Biochemist: The target is a DUF5615 domain-containing protein from the Terrabacteria group: MKLLLDEMWPPDIAVQLRRHGHDVDAVAARADFRTQPDPVVWAVAQHEARVIVTENVPDFRQMALEYQSQGRVHAGLIFTNNRRHPRHDRRTAGRLVTALLALLASTAVMTGREHWLD

The starting antibody Fv, each chain numbered sequentially, is: VH: QVQLQQSGAEVKKPGESLKISCKGSGYTFTDNEIGWVRQMPGKGLEWMGIINPYYDLIRYSPSFQGQVTISADKSISTAYMQWSSLKASDTAMYYCARLGSYGDDDDDDDSEDAIDIWGQGTMVTVSS VL: DIQMTQSPSTLSASVGDRVTITCRASQSIDDDLAWYQQKPGKAPKLLIYQASNLYSGVPSRFSGSESGTEFTLTISSLQPDDFATYYCQQYYSMSRTFGQGTKLEIK

Predicted complex (target, then binder):
């Protein structure tokens, strides 16, 4: 399973996950993505077979439905929100690393699916 | 006392650059995200974008992407909005906005992601 | 983007009246909705967050409720200080869309 963190997450999360041997990229770490809209992030994620980690549930869900309406299977979506993982809490980055490592160590299949991060 | 203090009113000509500021005081500046809201004369409120000043992460509303630059200097507890080339249609009141936080305890001292503190506003007038 | 449709655009009322203002979301936003009050020449102020939670220091005559995608701000007995423009805002999505506003005027 390969991940792509959206632009609202610090790139250090991706760095920590890569140190544990996982293929994880972050929109915020790529200067070519810095001002790009969500459809570009979606297209790159599908091309690279990356599961998107995002708080932007409505927009990415809509893109996934559009993809499925065309008979296509997306790489998967991992959702969270500010209630589950508060952005203002300095411990959130470490907790996200722990939660994502647990998911990456599992046999879960994300292809065509949505998953809410615990 | 928690407050956001914005720079003073600006009168500019089309094509000029501008950088306005928003200084947070009475709280730890990096603990909260700072947003920006536009209000054109006689019109409603429009969300422009947000910065997380701890991580320096920025997201723009689609209508404002590429139109302005949002930034922050956490060493002086200040957020900024910048135009490289002003247009007459940029004439508006600009508010900075502190987003609240989710507490561990059942809504005590919470305002969630609502705007709990507003700056006083910076009036920007762009005329030939 | 999630559209927030606010009604009415203008409301005339007398002191002591019960006033309701509505805001309809174009899709589900859970309870991630705020209400703001703005007086002329002033910054807005937070009244309600999470659709129905009264912000600290806001008078108890203000209340918020929701039913599906429809959200309502109620002022139980209008006071002179309440003549202002009111805005809803969704914060469920990153677009954080405002309603167009309701101007509450003295009758």
């Amino acid at each position: 399973m390969k991940l792509l963190l959206d632009e609202m997450w610090p790139p250090d999360i991706a760095v920590q996950l890569r140190r544990h041997g996982h293929d994880v990229d972050a929109v915020a770490a790529r200067a070519d993505f810095r001002t790009q809209p969500d459809p570009v992030v979606w297209a790159v994620a599908q091309h690279e077979a990356r599961v998107i980690v995002t708080e932007n549930v409505p927009d990415f869900r809509q893109m996934a439905l559009e993809y499925q309406s065309q008979g296509r299977v997306h790489a998967g979506l991992i959702f969270t929100n500010n209630r589950r993982h508060p952005r203002h809490d300095r411990r959130t980055a470490g907790r996200l690393v722990t939660a994502l490592l647990a998911l990456l160590a599992s046999t879960a299949v994300m292809t065509g699916r949505e998953h809410w991060l615990d | 006392q928690v407050q956001l203090q914005q720079s003073g009113a600006e009168v500019k000509k089309p094509g000029e650059s501008l950088k306005i500021s928003c200084k947070g005081s009475g709280y730890t500046f990096t603990d909260n995200e700072i947003g920006w809201v536009r209000q054109m004369p006689g019109k409603g409120l429009e969300w422009m974008g947000i910065i997380n000043p701890y991580y320096d992460l920025i997201r723009y509303s689609p209508s404002f992407q590429g139109q302005v630059t949002i930034s922050a200097d956490k060493s002086i507890s200040t957020a900024y909005m910048q135009w490289s080339s002003l247009k007459a249609s940029d004439t508006a009141m600009y508010y900075c906005a502190r987003l609240g936080s989710y507490g561990d305890d059942d809504d005590d001292d919470d305002s969630e992601d609502a705007i709990d503190i507003w700056g006083q506003g910076t009036m920007v007038t762009v005329s030939s | 983007d999630i559209q927030m449709t606010q009604s009415p655009s203008t409301l005339s009322a007398s002191v002591g009246d019960r006033v309701t203002i509505t805001c309809r979301a174009s899709q589900s936003i859970d309870d991630d909705l705020a209400w703001y009050q703005q007086k002329p020449g002033k910054a807005p102020k937070l009244l309600i967050y999470q659709a129905s939670n009264l912000y600290s220091g806001v008078p108890s005559r203000f209340s918020g409720s929701e039913s599906g995608t429809e959200f309502t701000l109620t002022i139980s007995s209008l006071q002179p200080d309440d003549f202002a423009t009111y805005y809803c805002q969704q914060y469920y999505s990153m677009s954080r869309t405002f309603g167009q506003g309701t101007k509450l005027e003295i009758k």

Structural biologist: All structures here are computed, and every effect on binding comes from a calculated score rather than a measurement.

Biochemist: What happens with HC D31->Y, LC D31->E and LC S93->I?

Structural biologist: That candidate is far inferior by the score. The original aspartates, each in its chain's CDR1, form salt bridges: HC D31 with target R90, LC D31 with target R83. LC S93, in CDR3, rests against target P58. Tyrosine removes one charge, glutamate moves the other, and isoleucine adds bulk, but no reliable complex emerges and the blame can't be divided.

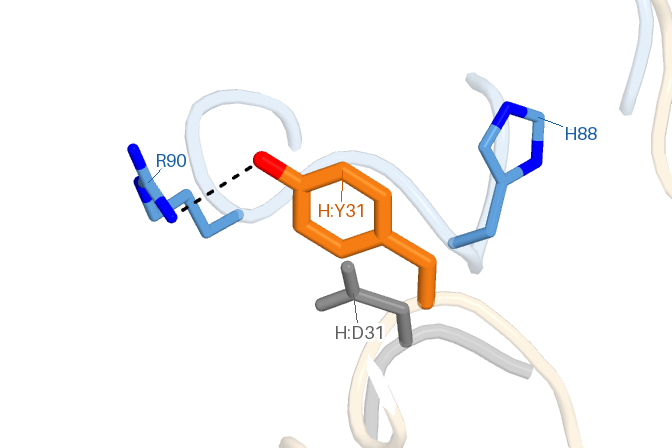
HC D31->Y near target H88 and R90, with the old side chain gray, the new one orange and target residues blue. Here and below, any dashes link polar atoms that lie close in one sampled model; the text goes by what most predictions agree on, which may be fewer bonds.

Biochemist: How about HC D31->E, Y55->F and R59->A?

Structural biologist: The combination is computed to be strongly unfavorable, with no dependable docking. In HC CDR2, Y55 lies against target P10, while R59 touches target M8 and pairs with the acidic E7 and D38. Alanine cannot make those salt bridges, a plausible cause, though the two conservative mutations may contribute.

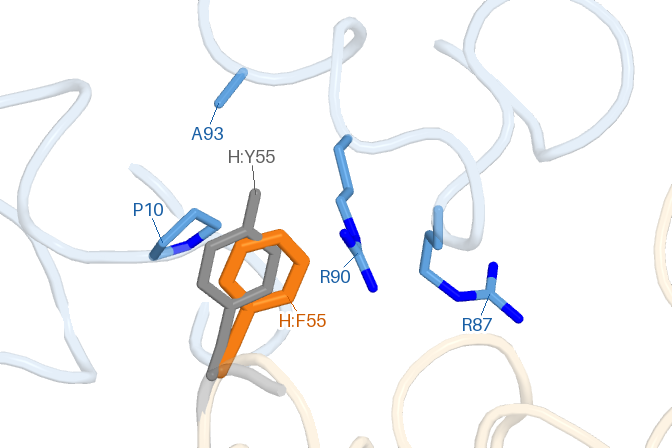
HC Y55->F with target P10, R87, R90 and A93.

Biochemist: And HC E112->G, in CDR3?

Structural biologist: The score is essentially unchanged, so the starting design remains the incumbent. Glycine gives up a salt bridge to target R83, while the HC T30 backbone gains a hydrogen bond to target R90. The bridge seems dispensable, perhaps because LC D31 and D32 also pair with R83.

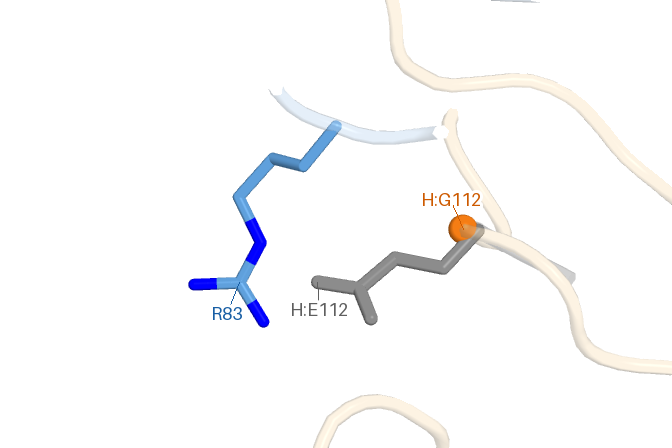
HC E112->G beside target R83.

Biochemist: What does HC Y54->S do?

Structural biologist: It is computed to be highly unfavorable. This CDR2 tyrosine lies against target R90, and aromatic rings make good partners for arginine's flat, charged group. Serine offers no such surface, which may be why the model can no longer place the antibody with confidence.

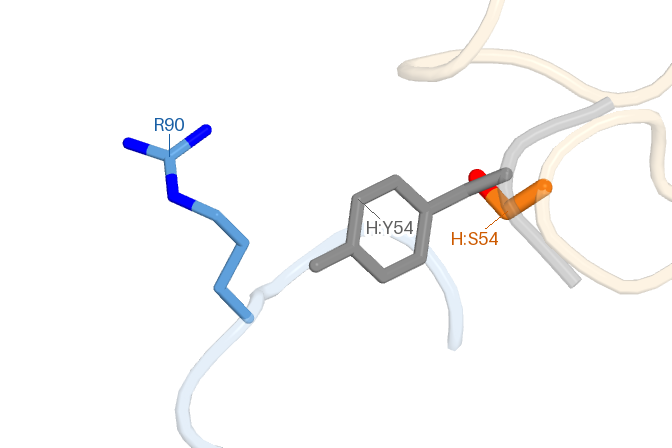
HC Y54->S beside target R90.

Biochemist: What about HC S101->H, in CDR3?

Structural biologist: It is superior by the score and becomes the incumbent. Both residues touch target H88, but histidine's ring probably offers more surface. The hydrogen bond from HC T30 to target R90 also appears, although it brought no net gain alongside HC E112->G.

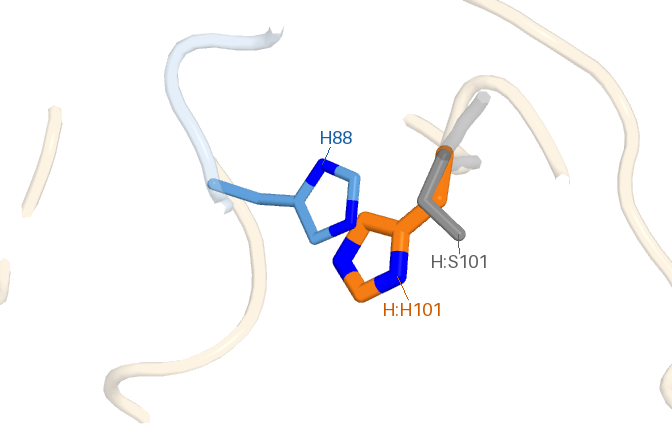
HC S101->H beside target H88.

Biochemist: How do LC Y92->W and S93->R fare?

Structural biologist: This CDR3 pair is computed to be favorable, and both are carried forward. The old residues touched only target P58. The larger tryptophan covers target V57 too, while arginine reaches target V57, N81 and W116 and hydrogen-bonds to the T80 backbone. Elsewhere, HC H101 gains a hydrogen bond to target H88, and HC E112 loses its salt bridge. Broader coverage plausibly helps, but the credit belongs to the pair.

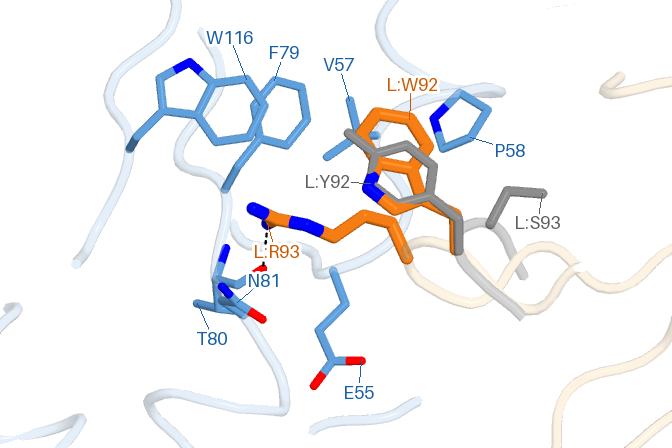
LC Y92->W and S93->R among target V57, P58, T80, N81 and W116.

Biochemist: Then LC R93->H?

Structural biologist: By the score, it is far inferior to the incumbent. Histidine sits by target P58 and hydrogen-bonds to target N56 and D59, abandoning arginine's contacts around T80 and W116. HC Q65 and H101 also lose hydrogen bonds. The shorter side chain apparently lacks the reach, and regaining the HC E112 bridge doesn't compensate.

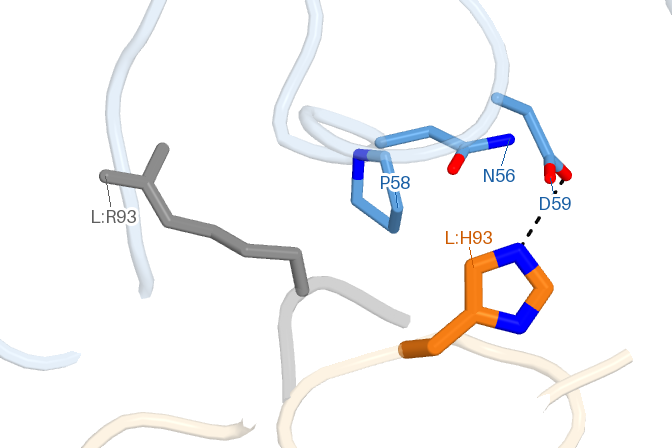
LC R93->H with target N56, P58 and D59.

Biochemist: And LC R93->L?

Structural biologist: Leucine is computed to be very unfavorable, leaving the binding geometry uncertain. It is shorter than arginine, and its side chain cannot hydrogen-bond to the target T80 backbone. Together with histidine, this suggests the position wants length and a hydrogen-bond donor at the tip.

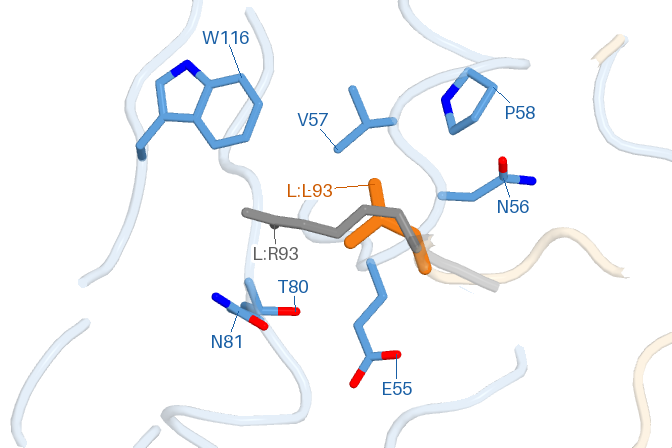
LC R93->L near target V57, T80, N81 and W116.

Biochemist: What comes of HC T30->S with R59->Q?

Structural biologist: The candidate is much inferior by the score and finds no convincing pose. In the incumbent, HC T30 in CDR1 hydrogen-bonds to target R90, and HC R59 bridges target E7, D38 and D59. Serine keeps a hydroxyl, whereas glutamine drops the charge facing three acids, making it the likelier culprit.

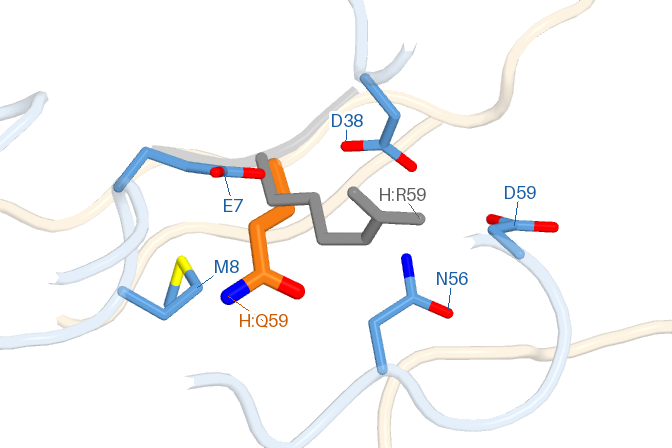
HC R59->Q with target E7, M8, D38 and D59.

Biochemist: Suppose we take HC R59->I, Y102->N and D113->M.

Structural biologist: That is computed to be heavily unfavorable, and the docking is unresolved. Isoleucine cannot pair with the target's acids. In HC CDR3, Y102 lay against target N82 and R83, while D113 hydrogen-bonded to target N82 and bridged R87. Losing a ring and two charges at once leaves several possible causes.

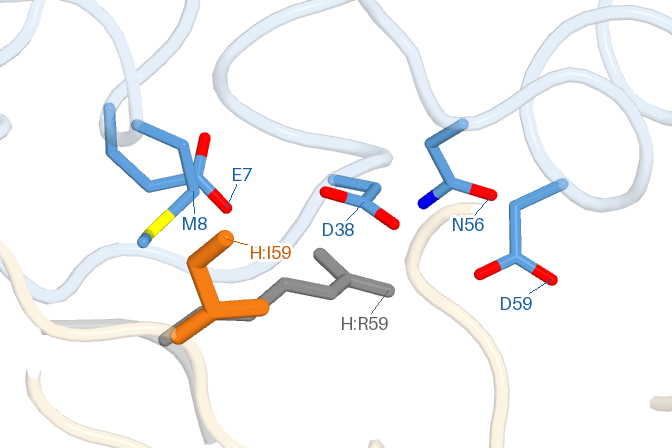
HC R59->I with target E7, M8, D38 and D59.

Biochemist: And HC D56->Q with R59->L?

Structural biologist: The score makes it far inferior, and no trustworthy complex forms. HC D56, in CDR2, had a salt bridge and a backbone hydrogen bond to target R34, so charge pairs go at both positions. Every replacement of HC R59 so far accompanies a large drop, though none comes alone.

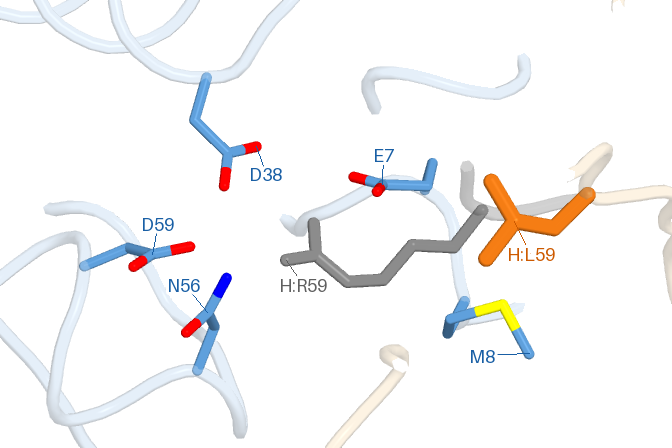
HC R59->L with target E7, M8, D38 and D59.

Biochemist: What about HC Y55->L and Y102->R?

Structural biologist: Together they are computed to be sharply unfavorable, with no well-defined pose. Leucine removes the ring against target P10, and arginine puts positive charge where tyrosine met target R83. Either could hurt.

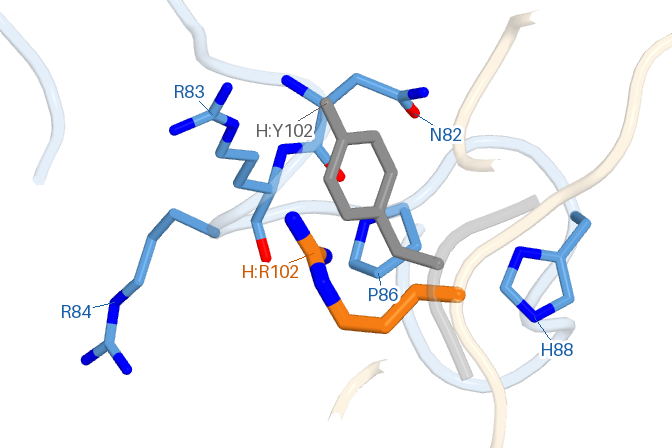
HC Y102->R near target N82, R83, R84, P86 and H88.

Biochemist: How does HC H101->R do with LC Q50->R and S95->T?

Structural biologist: This candidate is superior by the score and takes over as the incumbent. HC R101 still lies against target H88, without histidine's hydrogen bond, and LC T95 in CDR3 keeps serine's contact with target P58. In LC CDR2, Q50 only grazed target R83, and arginine now sets a like charge beside it. A similar pairing between LC R96 and target R87 disappears, which may help, but the contacts don't clearly explain the gain.

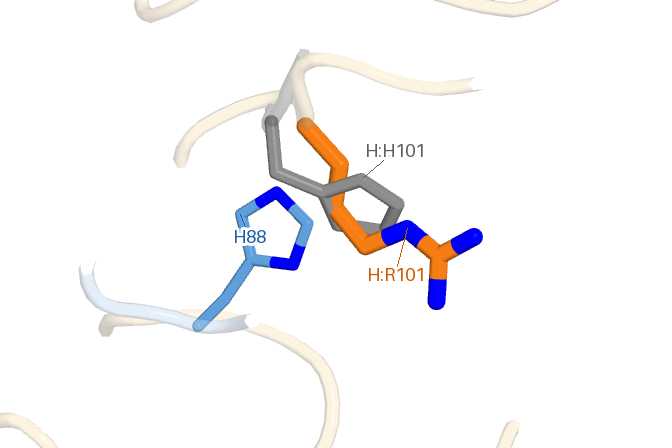
HC H101->R beside target H88.

Biochemist: And LC D32->Q with R50->Y?

Structural biologist: The pair is computed to be markedly unfavorable. Tyrosine trades the like charge for packing against target R83, but glutamine, in CDR1, reduces a salt bridge with R83 to a glancing touch. LC R96 also returns near target R87. The lost bridge may outweigh the new packing, though neither mutation is isolated.

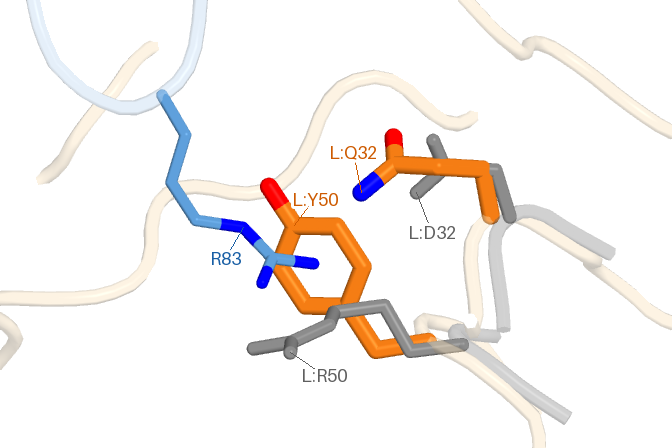
LC R50->Y and D32->Q around target R83.

Biochemist: Which design is best overall?

Structural biologist: The one carrying HC S101->R and LC Q50->R, Y92->W, S93->R and S95->T. It is far superior to the start by the score, with a confidently predicted interface: VH: QVQLQQSGAEVKKPGESLKISCKGSGYTFTDNEIGWVRQMPGKGLEWMGIINPYYDLIRYSPSFQGQVTISADKSISTAYMQWSSLKASDTAMYYCARLGRYGDDDDDDDSEDAIDIWGQGTMVTVSS VL: DIQMTQSPSTLSASVGDRVTITCRASQSIDDDLAWYQQKPGKAPKLLIYRASNLYSGVPSRFSGSESGTEFTLTISSLQPDDFATYYCQQYWRMTRTFGQGTKLEIK

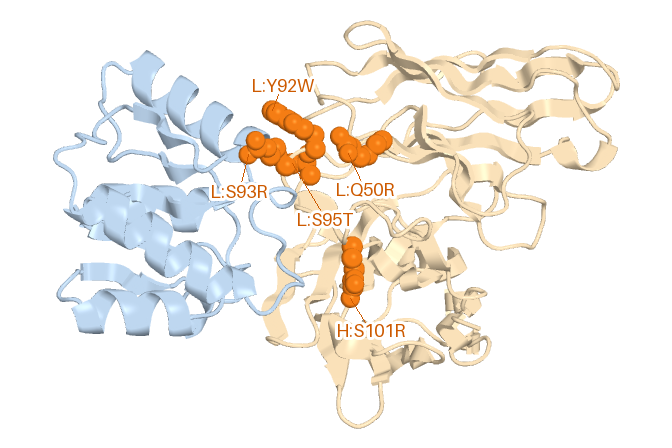
The final complex, with the target pale blue, the binder pale orange and side chains that differ from the start as orange spheres.

Biochemist: So what does this target want from a binder?

Structural biologist: The predictions favor an aromatic ring at HC 54 against target R90, and arginine at LC 93 reaching target T80, W116 and, in the final model, D118. Single mutations support both. Beside target H88, HC 101 seems to prefer histidine or arginine to serine.

Evidence from combined mutations favors arginine at HC 59 for target E7, D38 and D59, and tryptophan at LC 92 over target V57 and P58. It also supports keeping the tyrosines at HC 55 and 102, and the aspartates at HC 31, 56 and 113 and LC 31 and 32, around the target's arginine-rich loops.

Avoid shortening LC R93, stripping the ring from HC Y54, or neutralizing HC R59 and those aspartates. Not every charge pair matters, though: HC E112 can go at little predicted cost.